# Designing a minibinder against a phosphotyrosine protein phosphatase I domain

The target is a phosphotyrosine protein phosphatase I domain-containing protein from Actinomycetes.

Target sequence: MHVLFVCTGNVCRSPTAERLAVAYAEELGITDLTAESAGTRAAVGRPMEPTAAQVLEGLGGDPSDFTARMLTADLAADADLVLTMTERQREKVLALAPEQLKKTFTLREAARLAEAADAKSVADLAAARPRHKADDTPEDVPDPMGQDEDTFLTIGSEIADLLGVVARSVRL

Starting binder sequence: EKFSELSRKEQLKEARKLLRRLQIYGLISDKEFKKAARKYMKIKRNYDKGDDKKYDEEMEKLYEELEKYLKAAQ

Predicted structure:
Amino acid sequence: MHVLFVCTGNVCRSPTAERLAVAYAEELGITDLTAESAGTRAAVGRPMEPTAAQVLEGLGGDPSDFTARMLTADLAADADLVLTMTERQREKVLALAPEQLKKTFTLREAARLAEAADAKSVADLAAARPRHKADDTPEDVPDPMGQDEDTFLTIGSEIADLLGVVARSVRL
Amino acid sequence: EKFSELSRKEQLKEARKLLRRLQIYGLISDKEFKKAARKYMKIKRNYDKGDDKKYDEEMEKLYEELEKYLKAAQ
């Protein structure tokens, strides 16, 4: 299973998700679970935002050697699962690579579908979508940029929780 | 080898691994996980400032607390 995480800048939310997914693979000894991240308007070549990096460490992840990169159609095609932080970002993935529809979800949507349908695969997530529509909005993980450290921690912790839900259901 | 015998850099790495494990296996509540993460972040800042006395005091407490969560699940 290769997972691509997507946000806008690729310096805060999607790198957090990437490195927490790496931490899950390492702890569980899952050698065929890999993760990457990209941005729809990436700050290409930059490291993680400093507050996001400190928060990631506190959540058990490793921010070292990360550099931001631009989303491409090839990155989306090469992934088995594409997880965006917001619905707007999901739309941008699909505008770039419309054939990836059945493997592209927001992180919140993927977690909701995984629980609601007891999804075991990416195909199960896709099949569950029409049967388990969201009752509430938003299905977005908020952008912590410009907010205080507690906001970064709350959002990073939410990413960790959502990943745990998805990872328990959708396994290789 | 004992946690107290590790370098501070190695202690930071081991504490991150234990935080990761507790969260992944659901051995710590979301509320307590965020509290532990805040403590880790303060400890890391003291490490970066070179405040070894504050680092040592807080890291010993944090690691003992994290190990208690792990043992309680066994």

All structures and binding changes described here are computed predictions, not measurements.

## Step 1: arginine 21 to glutamine, arginine 38 to alanine

These two binder mutations are expected to hurt relative to the starting design, our first baseline. Arg21, in the binder's first helix, forms a salt bridge with target Glu27, which glutamine replaces with a neutral hydrogen bond. Arg38, in the second helix, pairs with target Asp150 and packs against Leu153, whereas alanine only grazes the leucine. New contacts elsewhere apparently cannot repay the loss of two charge pairs, and the baseline stays.

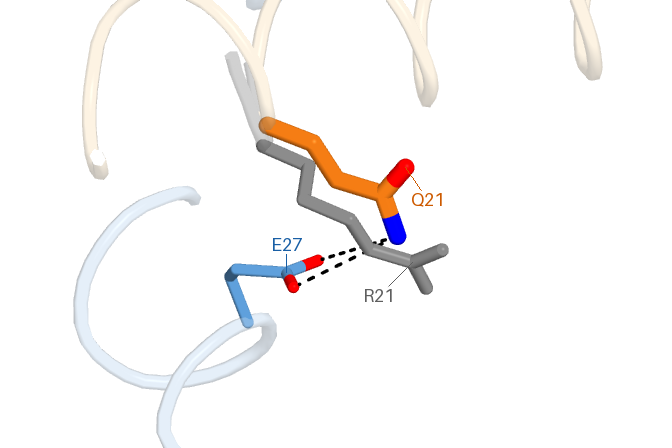
Arginine 21 to glutamine beside target Glu27, with the old side chain gray, the new one orange and target residues blue. The close-ups each come from a single predicted structure, whose polar contacts are dashed; the text goes by what most predictions agree on, which may be fewer bonds.

## Step 2: arginine 16 to asparagine, leucine 19 to tyrosine

Predicted binding is much weaker. Arg16, in the first helix, lies against target Glu57 and Gly60 and forms a salt bridge with the glutamate. The shorter asparagine makes only a hydrogen bond to the Glu57 backbone. Binder Leu19 just brushes target Gly58, and tyrosine finds no lasting contact. Lost reach at position 16 is a plausible cause, though the pair cannot be separated.

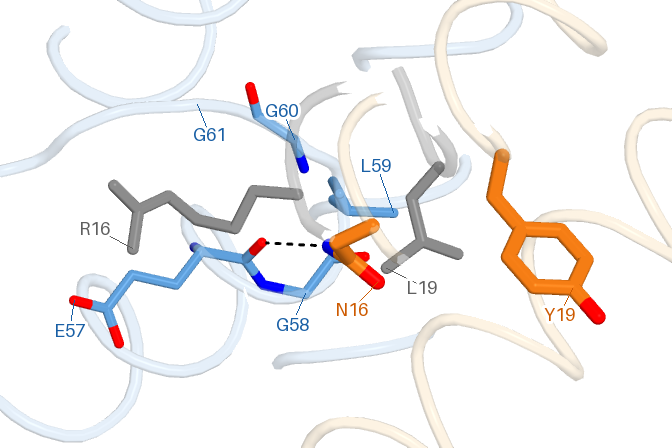
Arginine 16 to asparagine and leucine 19 to tyrosine, near target residues Glu57 through Gly61.

## Step 3: isoleucine 24 to serine, tyrosine 40 to proline

This pair is expected to hurt badly, and the binder cannot be placed reliably on the target. In the baseline, Ile24 packs against target Tyr24 and Glu27, and binder Tyr40 against target Glu57 and Gly58. Serine removes nonpolar surface from the first helix, while proline, lacking a backbone amide hydrogen, may distort the second.

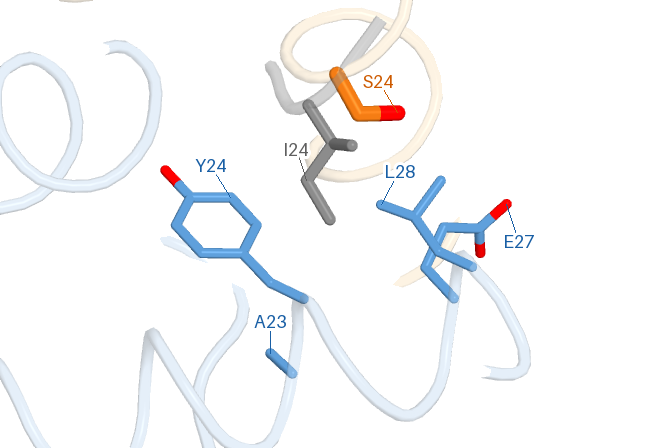
Isoleucine 24 to serine, overlaid on the baseline pose near target Ala23, Tyr24, Glu27 and Leu28.

## Step 4: glutamine 23 to histidine, tyrosine 25 to glutamate

The variant has far weaker predicted binding. Binder Gln23 hardly reaches target Ala160 and Asp161, and histidine adds contacts, including hydrogen bonds to target Tyr24 and Asp161. However, binder Tyr25 gives up its packing on target Glu27 and Leu28, and its replacement puts a negative charge near Glu27. The salt bridge to that residue shifts from binder Arg21 to Arg20. Repulsion and lost packing probably outweigh whatever histidine offers.

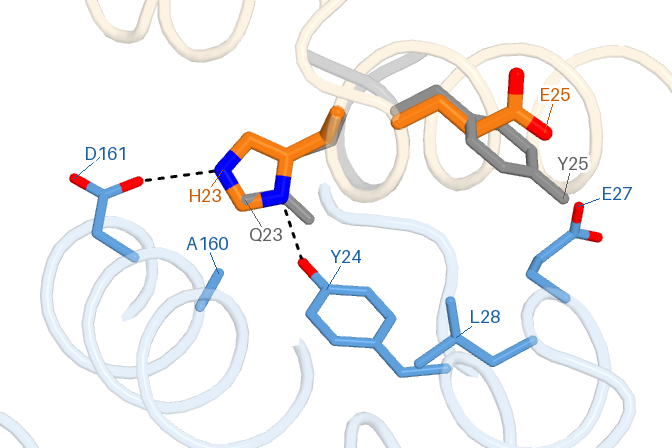
Glutamine 23 to histidine and tyrosine 25 to glutamate, with target Tyr24, Glu27, Leu28, Ala160 and Asp161.

## Step 5: glutamine 23 to lysine, isoleucine 24 to leucine

Predicted binding is stronger, and both mutations enter the baseline. Where glutamine made only glancing contact, Lys23 forms a salt bridge with target Asp161, hydrogen bonds to Ser157 and packs on Ser157 and Ala160. Lysine suits such a site because its carbon chain can pack while its charged tip reaches an acid.

Binder Leu24 keeps isoleucine's contacts with target Tyr24 and Glu27, adds Leu28, and hydrogen bonds through its backbone to Arg168. Binder Arg20 also gains a salt bridge with target Glu27. Either mutation, or both, could account for the gain.

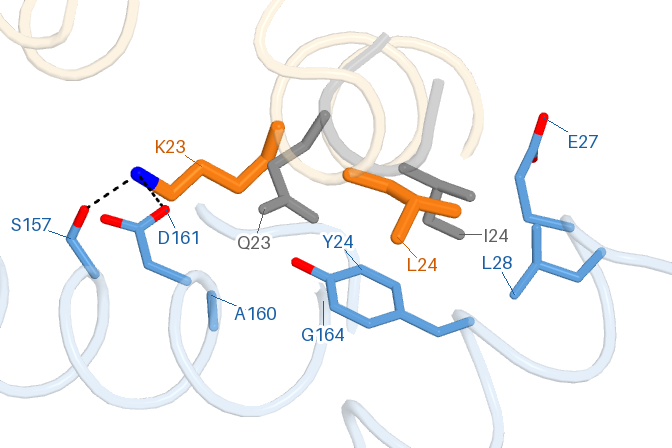
Glutamine 23 to lysine and isoleucine 24 to leucine, with target Tyr24, Glu27, Leu28, Ser157, Ala160 and Asp161.

## Step 6: alanine 37 to glutamate, tyrosine 40 to aspartate

These second-helix mutations are expected to help, and they too join the baseline. Binder Ala37 touches only target Gly58, while glutamate also packs on Val55 and Leu153, presumably through its methylene groups. Binder Tyr40 packs on target Glu57, but aspartate only skims Gln54 and Gly58.

Elsewhere, binder Arg16 trades its salt bridge with target Glu57 for a hydrogen bond to that residue's backbone, and Arg20 gains one to the backbone of target Ala23. The benefit may come from this resettling as much as from either new side chain.

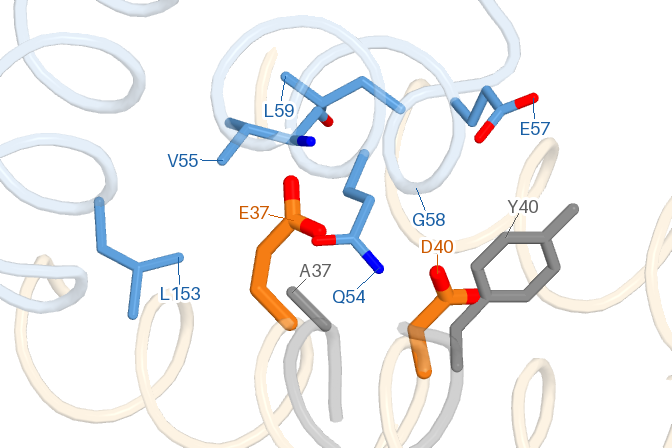
Alanine 37 to glutamate and tyrosine 40 to aspartate, with target Gln54, Val55, Glu57, Gly58 and Leu153.

## Step 7: arginine 21 to lysine, glutamate 37 to serine

Predicted binding is about the same, so the baseline is retained. Binder Lys21 still packs on target Glu27 but lacks arginine's salt bridge. Ser37 keeps only faint contact with target Val55 and Leu153, while binder Phe33 and Met41 gain contact with Val55, perhaps compensating. Neither the salt bridge at 21 nor glutamate at 37 appears essential.

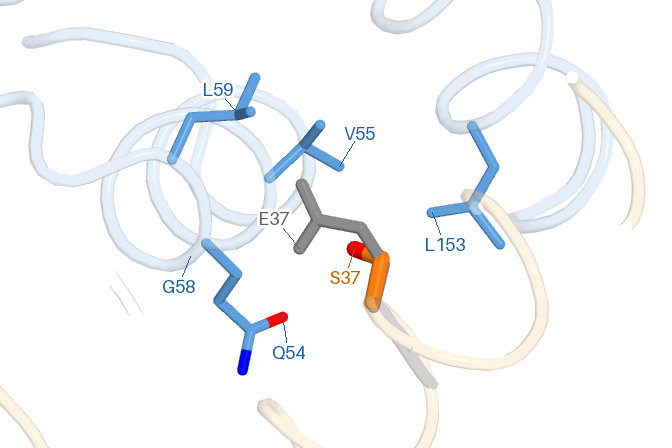
Glutamate 37 to serine, near target Gln54, Val55, Gly58, Leu59 and Leu153.

## Step 8: phenylalanine 33 to leucine, arginine 38 to lysine

Together these are expected to hurt. Like phenylalanine, binder Leu33 packs on target Leu59 and Ser157. Like arginine, Lys38 pairs with target Asp150 and packs on Leu153. These unchanged contacts do not explain the result. A subtle shift in fit might, since binder Arg16 loses its hydrogen bond and Lys23 loses some packing.

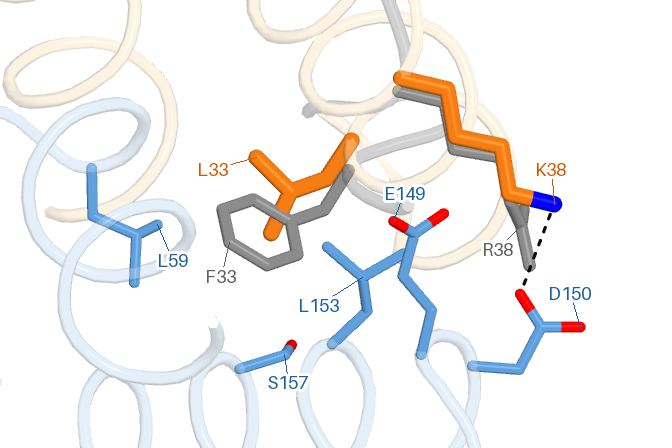
Phenylalanine 33 to leucine and arginine 38 to lysine, with target Leu59, Asp150, Leu153 and Ser157.

## Step 9: leucine 19 to glutamate, arginine 20 to glutamine

Predicted binding is far weaker, with no dependable bound arrangement. Baseline Arg20, in the first helix, does several jobs: it forms salt bridges with target Glu26 and Glu27, hydrogen bonds to the Ala23 backbone and packs on Ala23 and Tyr24. Neutral glutamine cannot supply those charge pairs. Binder Leu19 lightly touches target Gly58 and Leu59, and a glutamate there may be unwelcome near so acidic a surface.

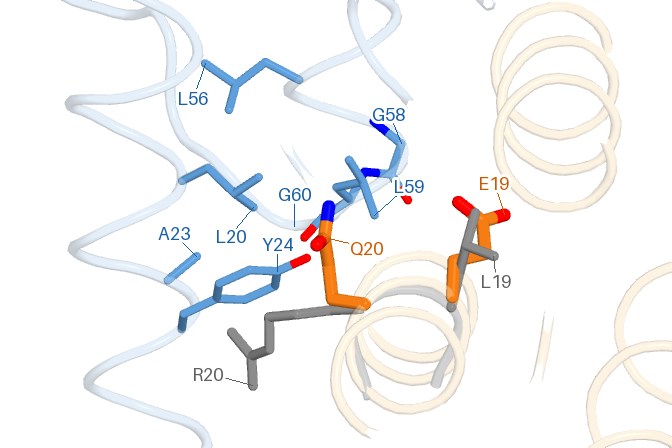
Leucine 19 to glutamate and arginine 20 to glutamine, overlaid on the baseline pose near target Ala23, Tyr24, Gly58 and Leu59.

## Step 10: arginine 20 to tyrosine, arginine 38 to phenylalanine

A large loss in binding is predicted, and the binder's placement becomes uncertain. Aromatic rings offer packing surface but cannot replace the salt bridges to target Glu26 and Glu27 from position 20, or to Asp150 from position 38. Removing a charged anchor from each helix is the likely problem.

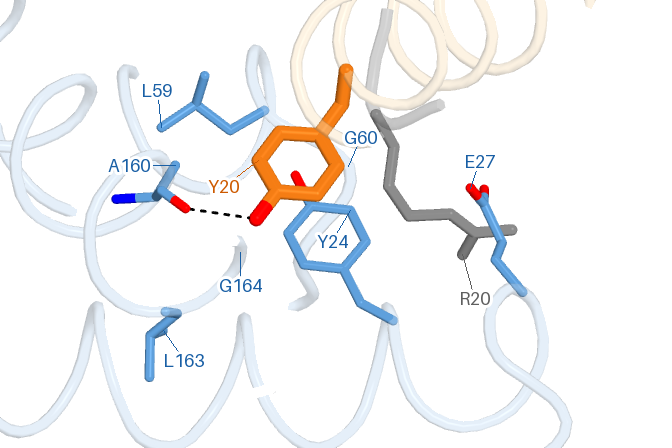
Arginine 20 to tyrosine, with target Tyr24, Glu27, Leu59, Gly60 and Ala160.

## Step 11: arginine 20 to leucine, lysine 23 to leucine

The two leucines are expected to hurt greatly. Binder Leu20 still packs on target Ala23 and Tyr24, and binder Leu23 on target Leu59 and Ala160. Yet the hydrogen bonds at both positions disappear, along with the salt bridges to target Glu26, Glu27 and Asp161. Packing alone seems insufficient here.

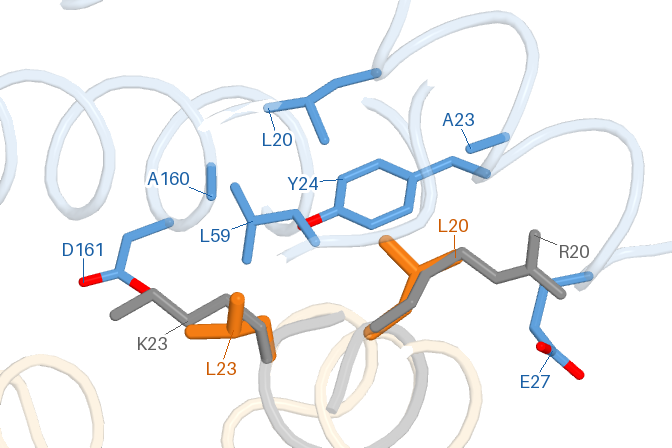
Arginine 20 and lysine 23 to leucine, with target Ala23, Tyr24, Glu27, Leu59, Ala160 and Asp161.

## Step 12: arginine 20 to isoleucine, tyrosine 55 to phenylalanine

Predicted binding is weaker. Binder Ile20 packs on target Leu20, Ala23, Tyr24 and Leu59, but makes none of arginine's polar contacts. Binder position 55, in the third helix, has no steady contact with the target as either residue. That points toward position 20, although an effect on the binder's fold remains possible.

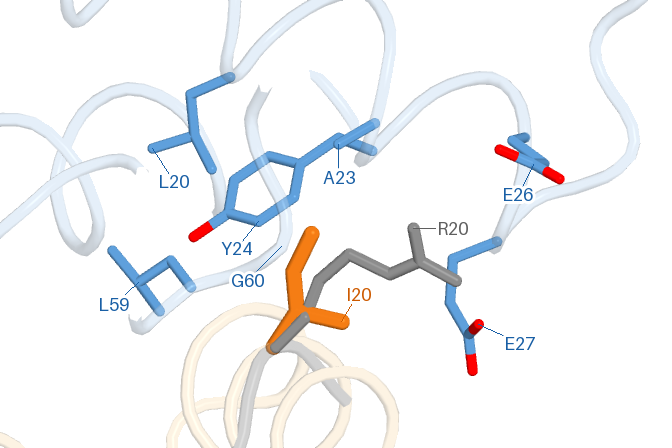
Arginine 20 to isoleucine, with target Leu20, Ala23, Tyr24, Glu26, Glu27 and Leu59.

## Step 13: arginine 16 to threonine, arginine 20 to lysine

This combination is expected to hurt severely and yields no trustworthy pose. Threonine is probably too short to reproduce binder Arg16's contacts with target Glu57 and Gly58. Lysine preserves the charge at 20 but lacks the broad guanidinium group that lets arginine engage several partners. With both changed, we cannot tell whether lysine alone would serve.

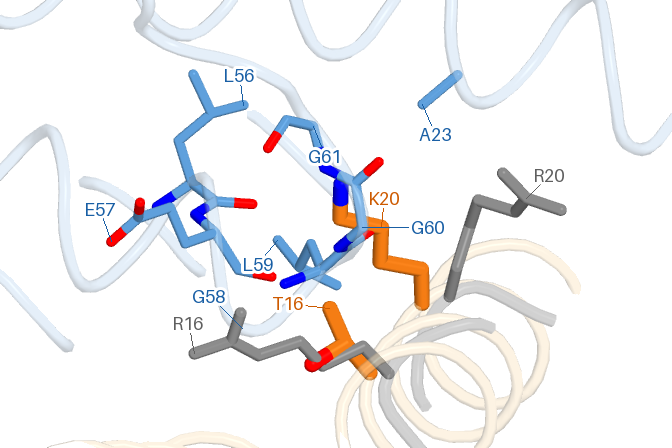
Arginine 16 to threonine and arginine 20 to lysine, overlaid on the baseline pose near target Ala23 and Glu57 through Gly61.

## Step 14: arginine 16 to methionine, lysine 23 to glutamine

Much weaker binding is predicted, again without a reliable placement. Methionine is long, but its side chain cannot donate binder Arg16's hydrogen bond to the target Glu57 backbone. Restoring glutamine at 23 removes the charge that pairs with target Asp161. Both losses may contribute.

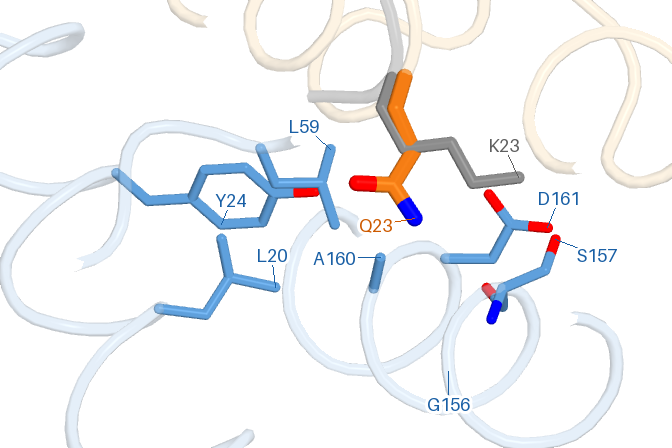
Lysine 23 to glutamine, overlaid on the baseline pose near target Leu59, Ser157, Ala160 and Asp161.

## Step 15: arginine 16 to asparagine, glycine 26 to tyrosine

Predicted binding falls sharply, and the complex has no well-defined arrangement. Asparagine at binder position 16 accompanies a large loss, as in step 2. Binder Gly26 sits in the loop between the first two helices, just touching target Arg168. Tyrosine could crowd that spot or strain a turn that needs glycine's flexibility.

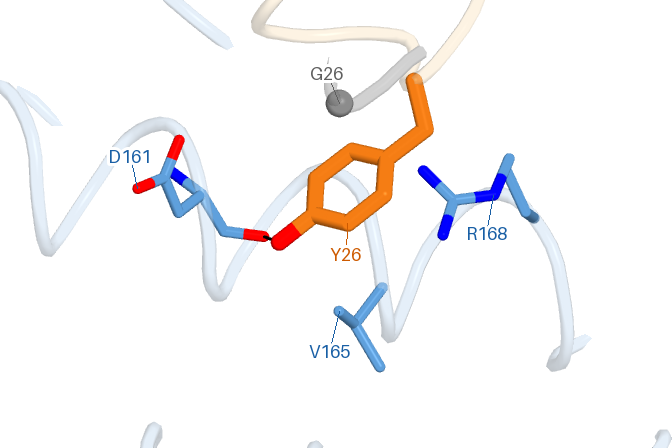
Glycine 26 to tyrosine, near target Asp161, Val165 and Arg168.

## Step 16: arginine 20 to histidine, arginine 21 to glutamine

Here predicted binding is much weaker. Binder His20 packs on target Ala23, Tyr24, Glu27 and Leu59 and hydrogen bonds to the Leu59 backbone, while Gln21 hydrogen bonds to target Glu27. Neither retains a salt bridge, and binder Arg16 loses its hydrogen bond. The target's Glu26 and Glu27 appear to need a positive partner.

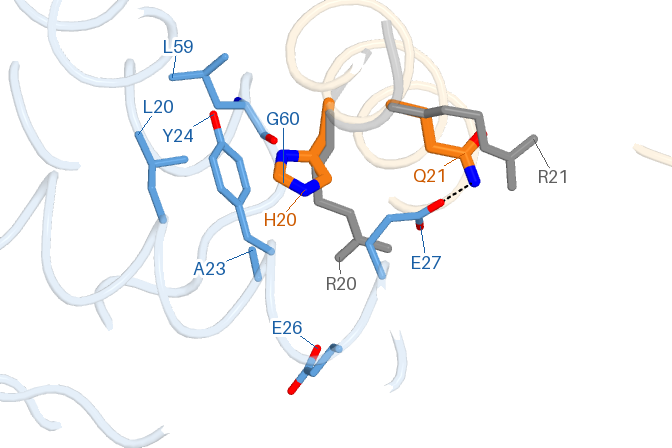
Arginine 20 to histidine and arginine 21 to glutamine, with target Ala23, Tyr24, Glu26, Glu27 and Leu59.

## Step 17: arginine 21 to lysine, tyrosine 25 to histidine

Little change in binding is expected, and the baseline stands. Binder Lys21 again packs on target Glu27 without a salt bridge. His25 only brushes target Leu28 and Arg168, where tyrosine packs against both. This tolerance suggests that the trouble in step 4 lay more in added negative charge than in losing tyrosine.

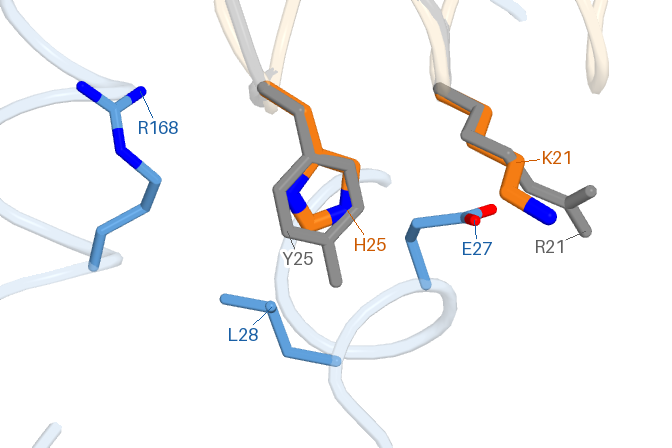
Arginine 21 to lysine and tyrosine 25 to histidine, with target Glu27, Leu28 and Arg168.

## Step 18: arginine 20 to leucine, glutamate 37 to arginine

These mutations are expected to hurt substantially. Binder Leu20 packs widely, from target Ala23 and Tyr24 to Leu59 and Gly60, but loses arginine's salt bridges and hydrogen bond. Binder Arg37 keeps contact with target Gly58 and Leu153, leaves Val55 and hydrogen bonds to the Gln54 backbone. A positive charge added here apparently cannot replace the one removed at 20.

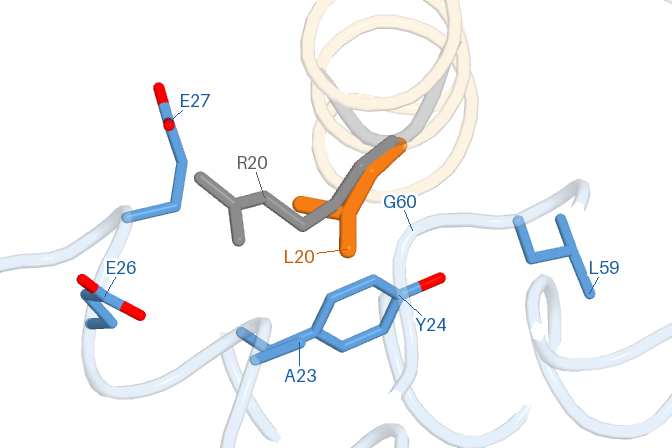
Arginine 20 to leucine, with target Ala23, Tyr24, Glu26, Glu27, Leu59 and Gly60.

## The resulting design

The best design is the baseline from step 6, carrying Lys23, Leu24, Glu37 and Asp40. Its predicted binding is far stronger than the starting design's, and its interface is modelled with confidence.

Final binder sequence: EKFSELSRKEQLKEARKLLRRLKLYGLISDKEFKKAERKDMKIKRNYDKGDDKKYDEEMEKLYEELEKYLKAAQ

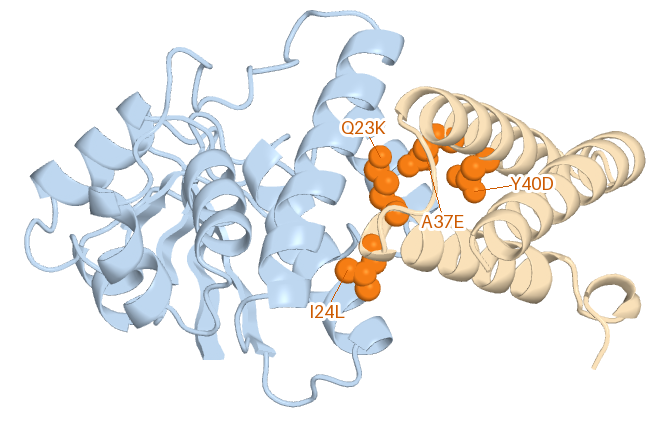
The final complex, with the target pale blue, the binder pale orange and side chains that differ from the start as orange spheres.

## What this target wants from a binder

The predictions favor long, positively charged side chains facing the target's acids. On the binder, that means Arg20 against target Glu26 and Glu27, Lys23 against Asp161, and Arg38 with Lys34 near Asp150. Binder Arg16 also appears important, reaching the target backbone at Glu57. Every variant replacing Arg16 or Arg20 has weaker predicted binding, although each carries a second mutation.

Nonpolar packing supports these polar contacts, with binder Leu24 on target Tyr24 and Leu28, and binder Phe33 on target Leu59. There is some latitude at binder positions 21, 25 and 37, which tolerate lysine, histidine and serine, respectively, in the pairs tried.

The predictions argue against negative charge beside target Glu27, proline within a contacting helix, and above all trading the binder's charged anchors for neutral side chains, even ones that pack against more of the target.